Engineer: The target is a DUF4279 domain-containing protein from Gammaproteobacteria: MASPPLTTREYAYFKVFGEGSCEPVTSILNIKPSQCWSEGDLDSRRNKPRRSMFWALESGLDDREPIENHISKLLGALEAKSNELAKLKDKYKILIQCVGYFPASEHGLHLPASTLNTLAKLKLAIDYDFYFVSDYEHELD

The starting antibody Fv, with heavy and light chains each numbered sequentially: VH: EVQLVESGGGLVQPGGSLRLSCAASGFTYTNPVYHWVRQAPGKGLEWVAATYTGRGSTTYADSVKGRFTISADTSKNTAYLQMNSLRAEDTAVYYCARSDYFPDYFFEYWGQGTLVTVSS VL: DIQMTQSPSSLSASVGDRVTITCRASQSIYKFLAWYQQKPGKAPKLLIYSASSLQSGVPSRFSGSRSGTDFTLTISSLQPEDFATYYCQQYNNGFTFGQGTKVEIK

Computed backbone of the complex, before any changes:
Amino acid sequence: MASPPLTTREYAYFKVFGEGSCEPVTSILNIKPSQCWSEGDLDSRRNKPRRSMFWALESGLDDREPIENHISKLLGALEAKSNELAKLKDKYKILIQCVGYFPASEHGLHLPASTLNTLAKLKLAIDYDFYFVSDYEHELD
Amino acid sequence: EVQLVESGGGLVQPGGSLRLSCAASGFTYTNPVYHWVRQAPGKGLEWVAATYTGRGSTTYADSVKGRFTISADTSKNTAYLQMNSLRAEDTAVYYCARSDYFPDYFFEYWGQGTLVTVSS
Amino acid sequence: DIQMTQSPSSLSASVGDRVTITCRASQSIYKFLAWYQQKPGKAPKLLIYSASSLQSGVPSRFSGSRSGTDFTLTISSLQPEDFATYYCQQYNNGFTFGQGTKVEIK
């Protein structure tokens, strides 16, 4: 019998964050964001104003796809935007955010040389938050 | 202040088609995810389909793949469910649900539902 | 596919009782679980997201917790308006509801 299926959730998104309004980011990039808010907008879940602006573009891929594929998809959308990205860096922080939830105590990440070269040309940093199943095994009432 | 209103339900014969609409009003978010969730009489909730208007993709439950098509017209703030090749087991109240929560898309807002009856 | 198994299917309790409803996932879903309340003839209403985060406007007597693949909705002191059916729903991979738990007030 096959082992029970292992569940992974992993994804990436391009994010812009900092002070002020998120609307200039849409205008500069000419890209519709997946999510955005401006500094001071109401965070309805906390019922408090947002302390900073946020602008995010998802890859559009299923969260079962490897992070490498999410990154490649995002870079495809951003590769022609080198000048626009440079303008954003004058006012905002920008990066590719990676997030992973993994069923084992270890997980590898592969970035081919072409992906690394594109990140370097666009001067984009990657940030990651990885979580493993052991982080949740001992939460009790 | 925010509202989702479904329409387009009714009685249809097996093999027939219906198109459901979900009109959204009062929302300020630009890139919602719309879901359709159905509930057969006396039964539980079943997720049917989602359209991710920000990233431009759709997903479907296996039970409806190939027969149902979800779409949205963001200029009209309206989501649609085109239901083809209807079967008796598709009889249900169909709810529109919406998520403005990035990136986890659970069902924050719900309409009141529209009844679809598939019967001879 | 991720299956969600709720227990019990139904229960009866008195006003003021502590009520516990459980939901088990067939595989790891981490924190990606929501709880909904549905009253007869009405649409569901979100109570809890991310296993334990209380939705705005939901009374503090509702709480959620997780241990591994077991999730619990607790009503600390049952009120007459809490008569309803409760559903868990995973959103780790796809969207799957449990079969529901009907809570009746004695």

Analyst: All structures and binding effects here are computed predictions, not experimental measurements.

Engineer: Does heavy Pro103Arg raise, lower or preserve binding?

Analyst: It raises predicted binding. In CDR-H3, the proline packs against target Tyr11 and makes a backbone hydrogen bond to target Arg9. Arginine keeps both and adds salt bridges to target Glu58 and Asp63. Reaching that acidic patch apparently outweighs sitting near the positive Arg9. This variant becomes the parent.

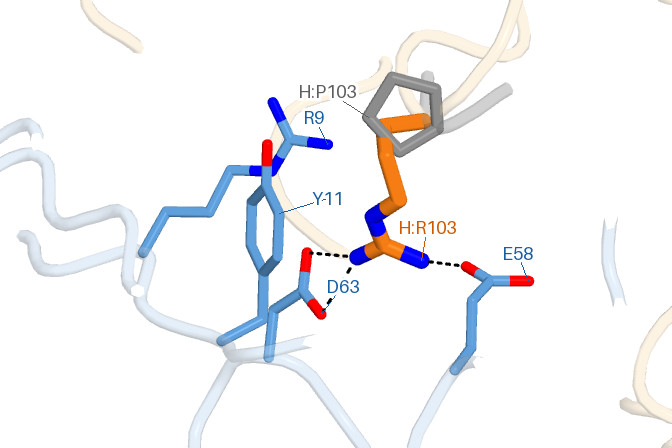
Heavy Pro103Arg beside target Arg9, Tyr11, Glu58 and Asp63, with the old side chain gray, the new one orange and target residues blue. Each close-up shows one of several predicted models, with close polar atoms joined by dashes; the discussion ignores those that don't recur across predictions.

Engineer: What happens to binding if we go with light Ser28Trp?

Analyst: It improves greatly in the prediction. This CDR-L1 serine only grazes target Thr7 and Asp135, whereas tryptophan lies against target Tyr101, Phe102, Pro103, Tyr131, Phe132 and Val133. Covering that hydrophobic surface with a broad ring is the likely benefit, though light Arg66 also gains a salt bridge to target Glu137. The tryptophan joins the parent.

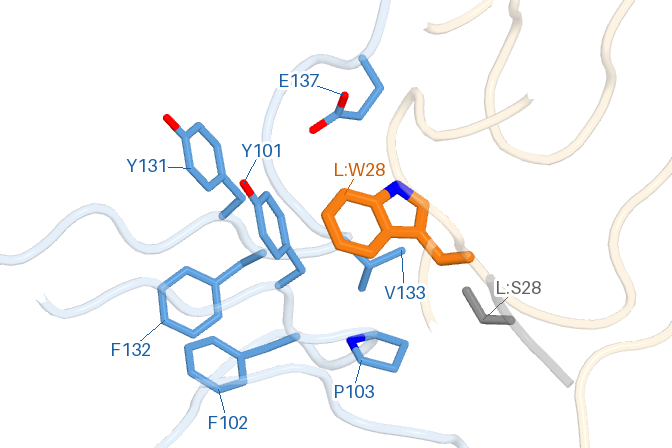
Light Ser28Trp with target Tyr101, Phe102, Pro103, Tyr131, Phe132, Val133 and Glu137.

Engineer: Give me a call on light Phe32Tyr: keep, cut or indifferent?

Analyst: Cut; predicted binding is far worse. The CDR-L1 phenylalanine rests against target Tyr101. Tyrosine adds only a hydroxyl, which might lack room or a hydrogen-bonding partner, but the variant has no reliable modelled pose to confirm that.

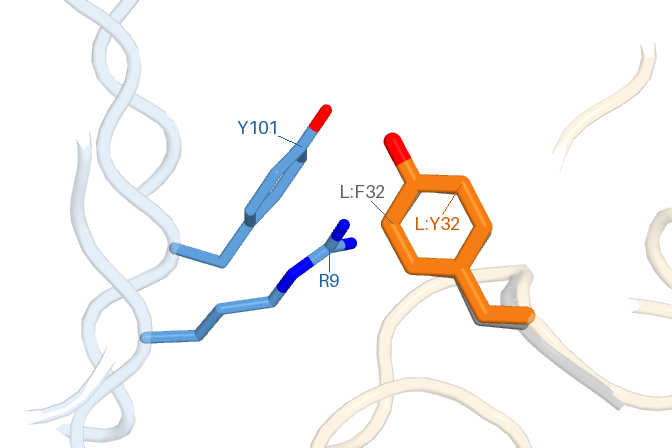
Light Phe32Tyr laid onto the parent's pose, near target Arg9 and Tyr101.

Engineer: What does heavy Tyr101Glu do to affinity?

Analyst: It sharply reduces predicted affinity, so tyrosine stays. This CDR-H3 ring packs against target Arg45. Glutamate might seem a natural partner for arginine, yet the variant cannot be placed with confidence. The flat aromatic face may matter more here than an opposite charge.

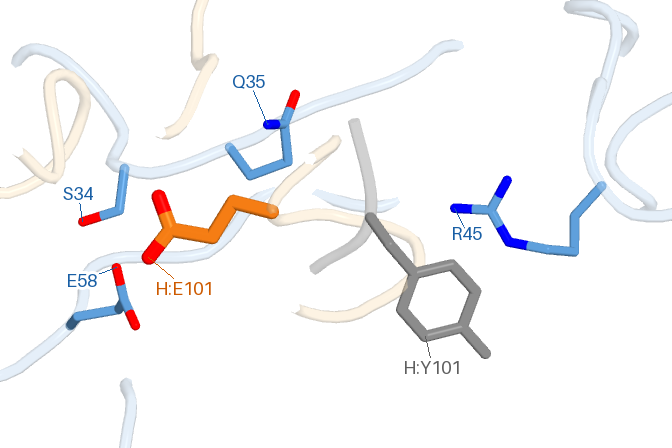
Heavy Tyr101Glu laid onto the parent's pose, near target Ser34, Gln35, Arg45 and Glu58.

Engineer: Is light Asn92Phe worth synthesizing for tighter binding?

Analyst: Likely yes; predicted binding improves. The CDR-L3 asparagine touches target Arg9 and hydrogen-bonds to it through the backbone. Phenylalanine loses that bond but packs across target Thr8, Arg9 and Tyr101, while light Phe32 and Asn93 gain contact with target Arg9 and Arg64, respectively. The wider nonpolar contact seems a good trade, and this is the new parent.

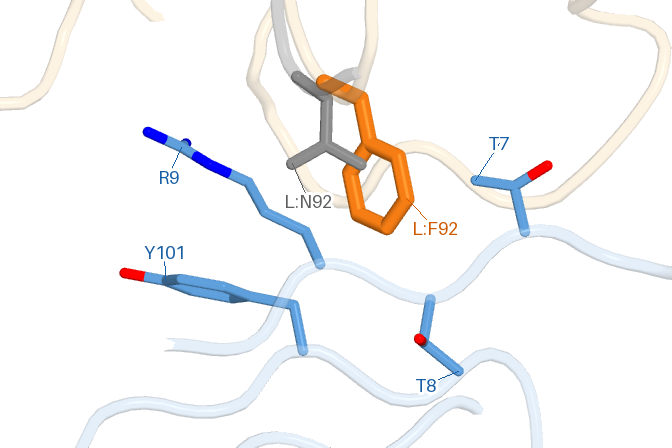
Light Asn92Phe with target Thr7, Thr8, Arg9 and Tyr101.

Engineer: Would heavy Tyr105Trp raise, lower or preserve binding?

Analyst: It lowers predicted binding steeply and is dropped. The CDR-H3 tyrosine only brushes target Glu58, and the tryptophan variant yields no trustworthy pose. So faint a contact doesn't explain the loss; perhaps tyrosine helps shape the loop.

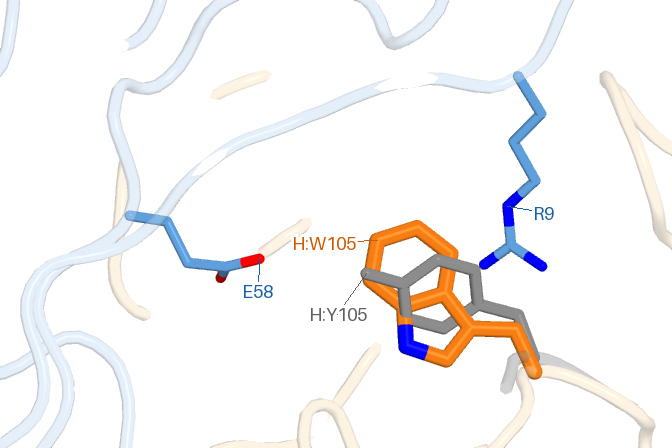
Heavy Tyr105Trp laid onto the parent's pose, near target Arg9 and Glu58.

Engineer: And what happens with heavy Tyr105Arg?

Analyst: Modelled binding gets weaker, though less severely. Arginine turns the marginal contact with target Glu58 into a salt bridge, so the contacts alone would suggest a gain. Heavy Arg55 and Arg103 already pair with that glutamate, and another positive charge may add little. Both substitutions fit a structural role for tyrosine, which stays.

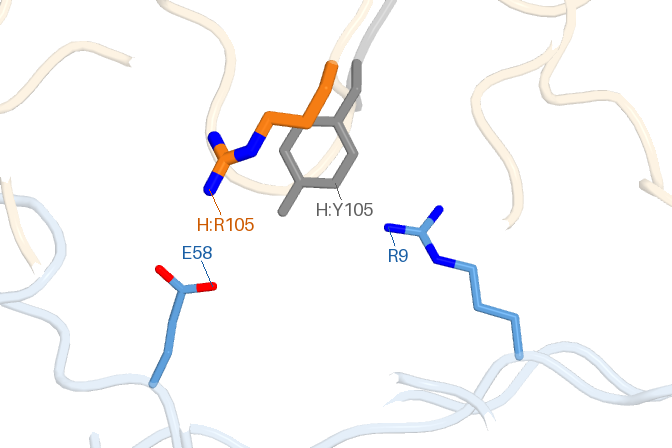
Heavy Tyr105Arg with target Arg9 and Glu58.

Engineer: Keep, cut or indifferent on heavy Tyr29Asn?

Analyst: Indifferent; predicted binding is about flat, and the parent stands. The CDR-H1 tyrosine packs against target Gln35 and hydrogen-bonds to it, while asparagine hardly reaches it. Neighboring heavy Thr30 and Asn31 lose hydrogen bonds too, but Asn31 picks up packing against Gln35, which may partly compensate.

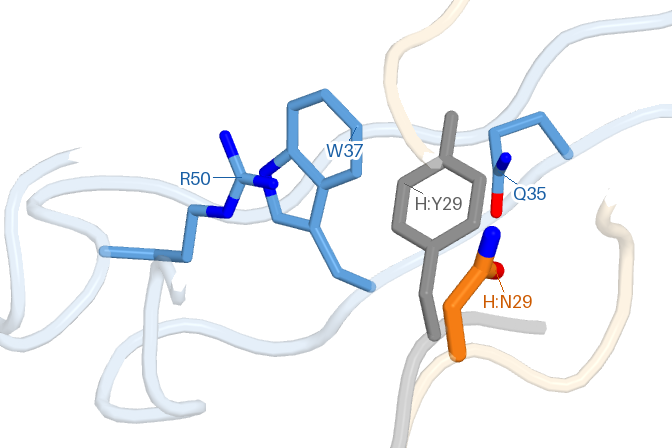
Heavy Tyr29Asn with target Gln35, Trp37 and Arg50.

Engineer: How does light Phe92Leu affect affinity?

Analyst: It leaves predicted affinity about where it was. Leucine gives up target Thr8 but still packs against target Arg9 and Tyr101, suggesting that this position needs hydrophobic bulk more than aromaticity. Heavy Asp104 loses its salt bridge to Arg9 without evident cost. The parent keeps phenylalanine.

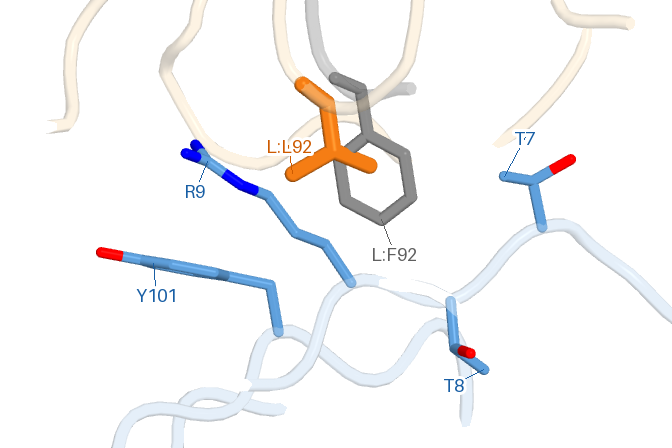
Light Phe92Leu with target Thr7, Thr8, Arg9 and Tyr101.

Engineer: If my goal is tighter binding, should I make light Tyr30Asn?

Analyst: No, it is expected to bind far worse. This CDR-L1 tyrosine lies against target Tyr101 and Tyr131, the same patch that light Trp28 covers. A small polar amide probably cannot replace that aromatic packing, although the variant's pose is too uncertain to show its contacts. Tyrosine remains.

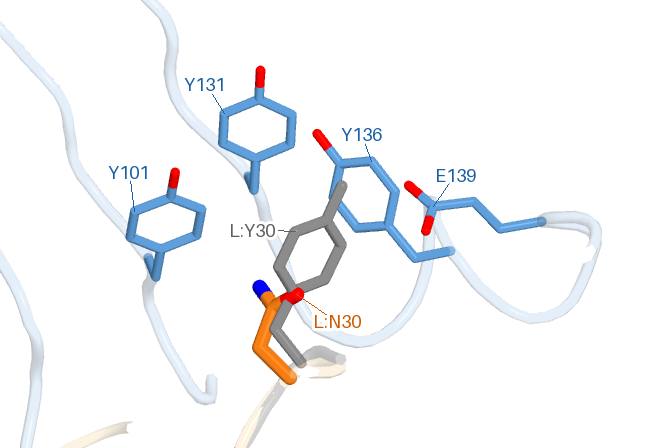
Light Tyr30Asn laid onto the parent's pose, near target Tyr101, Tyr131, Tyr136 and Glu139.

Engineer: Is binding raised, lowered or preserved by heavy Phe102Leu?

Analyst: Lowered, according to the prediction. The CDR-H3 phenylalanine spans target Tyr13, Gln35, Phe54, Ala56 and Glu58, while leucine reaches only Gln35 and Phe54. Unlike at light position 92, being hydrophobic seems insufficient: it likely takes the whole ring to cover this site. We retain phenylalanine.

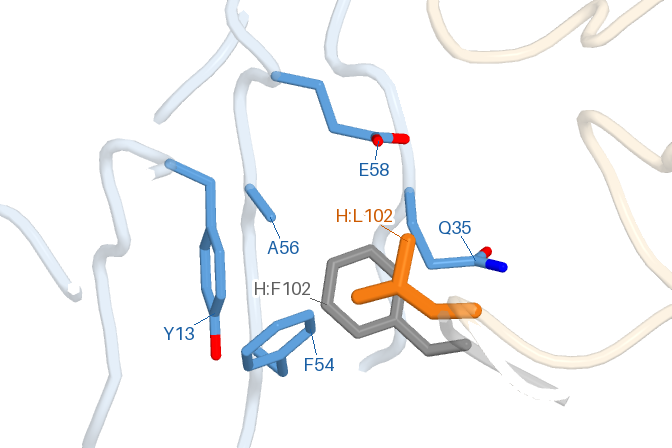
Heavy Phe102Leu with target Tyr13, Gln35, Phe54, Ala56 and Glu58.

Engineer: What if we go with light Ser52Gln?

Analyst: Nothing much; computed binding is roughly unchanged. The CDR-L2 serine skims target Asp141, and the longer glutamine finds no consistent partner. At this edge of the interface there seems little to lose, and the parent is left as it is.

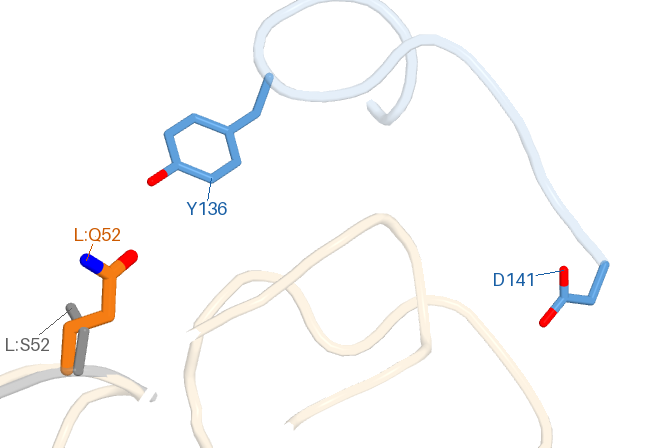
Light Ser52Gln with target Tyr136 and Asp141.

Engineer: What's your call on heavy Asn31Asp?

Analyst: Cut; predicted binding falls a long way. The CDR-H1 asparagine packs against target Ser34 and hydrogen-bonds to its backbone. Aspartate is similar in shape, but it is charged and lacks the amide's hydrogen-bond donor. Either difference could matter, and without a dependable pose the cause stays uncertain.

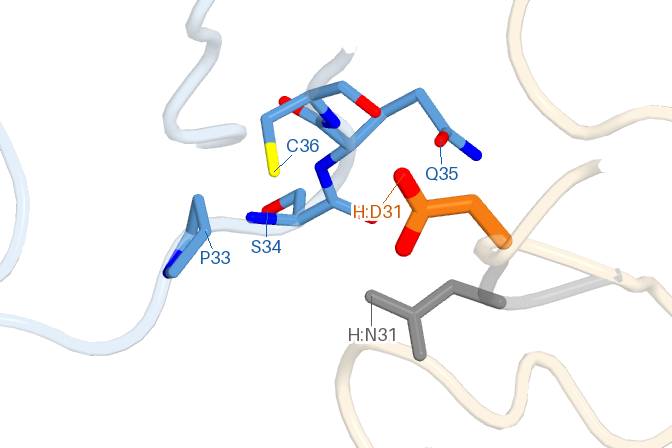
Heavy Asn31Asp laid onto the parent's pose, near target Pro33, Ser34, Gln35 and Cys36.

Engineer: What does heavy Gly54Asp do to affinity?

Analyst: It reduces modelled affinity, so glycine stays. In CDR-H2, glycine makes only glancing contact with target Pro33 and Ser34. Aspartate packs against Ser34 and hydrogen-bonds to it, but brings a negative charge near target Glu58, and heavy Thr30 loses its backbone bond to target Gln35. Those costs plausibly outweigh the new contact.

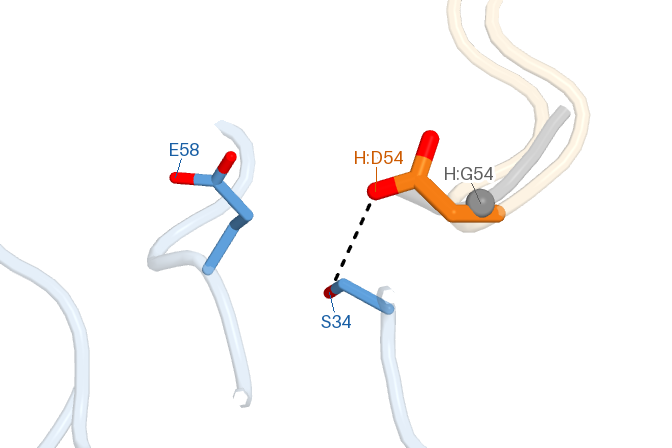
Heavy Gly54Asp with target Ser34 and Glu58.

Engineer: Which design comes out best overall?

Analyst: The one carrying heavy Pro103Arg, light Ser28Trp and light Asn92Phe. Its interface is confidently modelled, and it is predicted to bind far better than the starting Fv: VH: EVQLVESGGGLVQPGGSLRLSCAASGFTYTNPVYHWVRQAPGKGLEWVAATYTGRGSTTYADSVKGRFTISADTSKNTAYLQMNSLRAEDTAVYYCARSDYFRDYFFEYWGQGTLVTVSS VL: DIQMTQSPSSLSASVGDRVTITCRASQWIYKFLAWYQQKPGKAPKLLIYSASSLQSGVPSRFSGSRSGTDFTLTISSLQPEDFATYYCQQYFNGFTFGQGTKVEIK

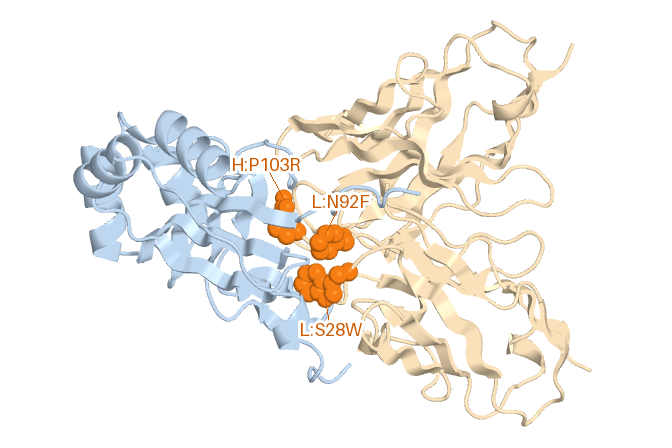
The final complex, with the target pale blue, the binder pale orange and side chains that differ from the start as orange spheres.

Engineer: So what does this target want from a binder?

Analyst: Above all, the predictions favor broad hydrophobic packing. Light Trp28, Tyr30 and Phe32 cover the surface around target Tyr101, helped by phenylalanine or leucine at light 92. On the heavy chain, they favor Phe102 against target Tyr13 and Phe54, Tyr101 against target Arg45, Arg103 reaching target Glu58 and Asp63, and the neutral amide of Asn31 at the backbone of target Ser34. Heavy 29 and light 52 tolerate the substitutions tried.

The predictions argue against shrinking light Tyr30 or heavy Phe102, adding a hydroxyl to light Phe32, replacing heavy Tyr105 with tryptophan or arginine, and putting acidic side chains at heavy 31, 54 or 101. A new salt bridge or hydrogen bond is not enough by itself; the favored substitutions reach more of the target while leaving the existing aromatic residues in place.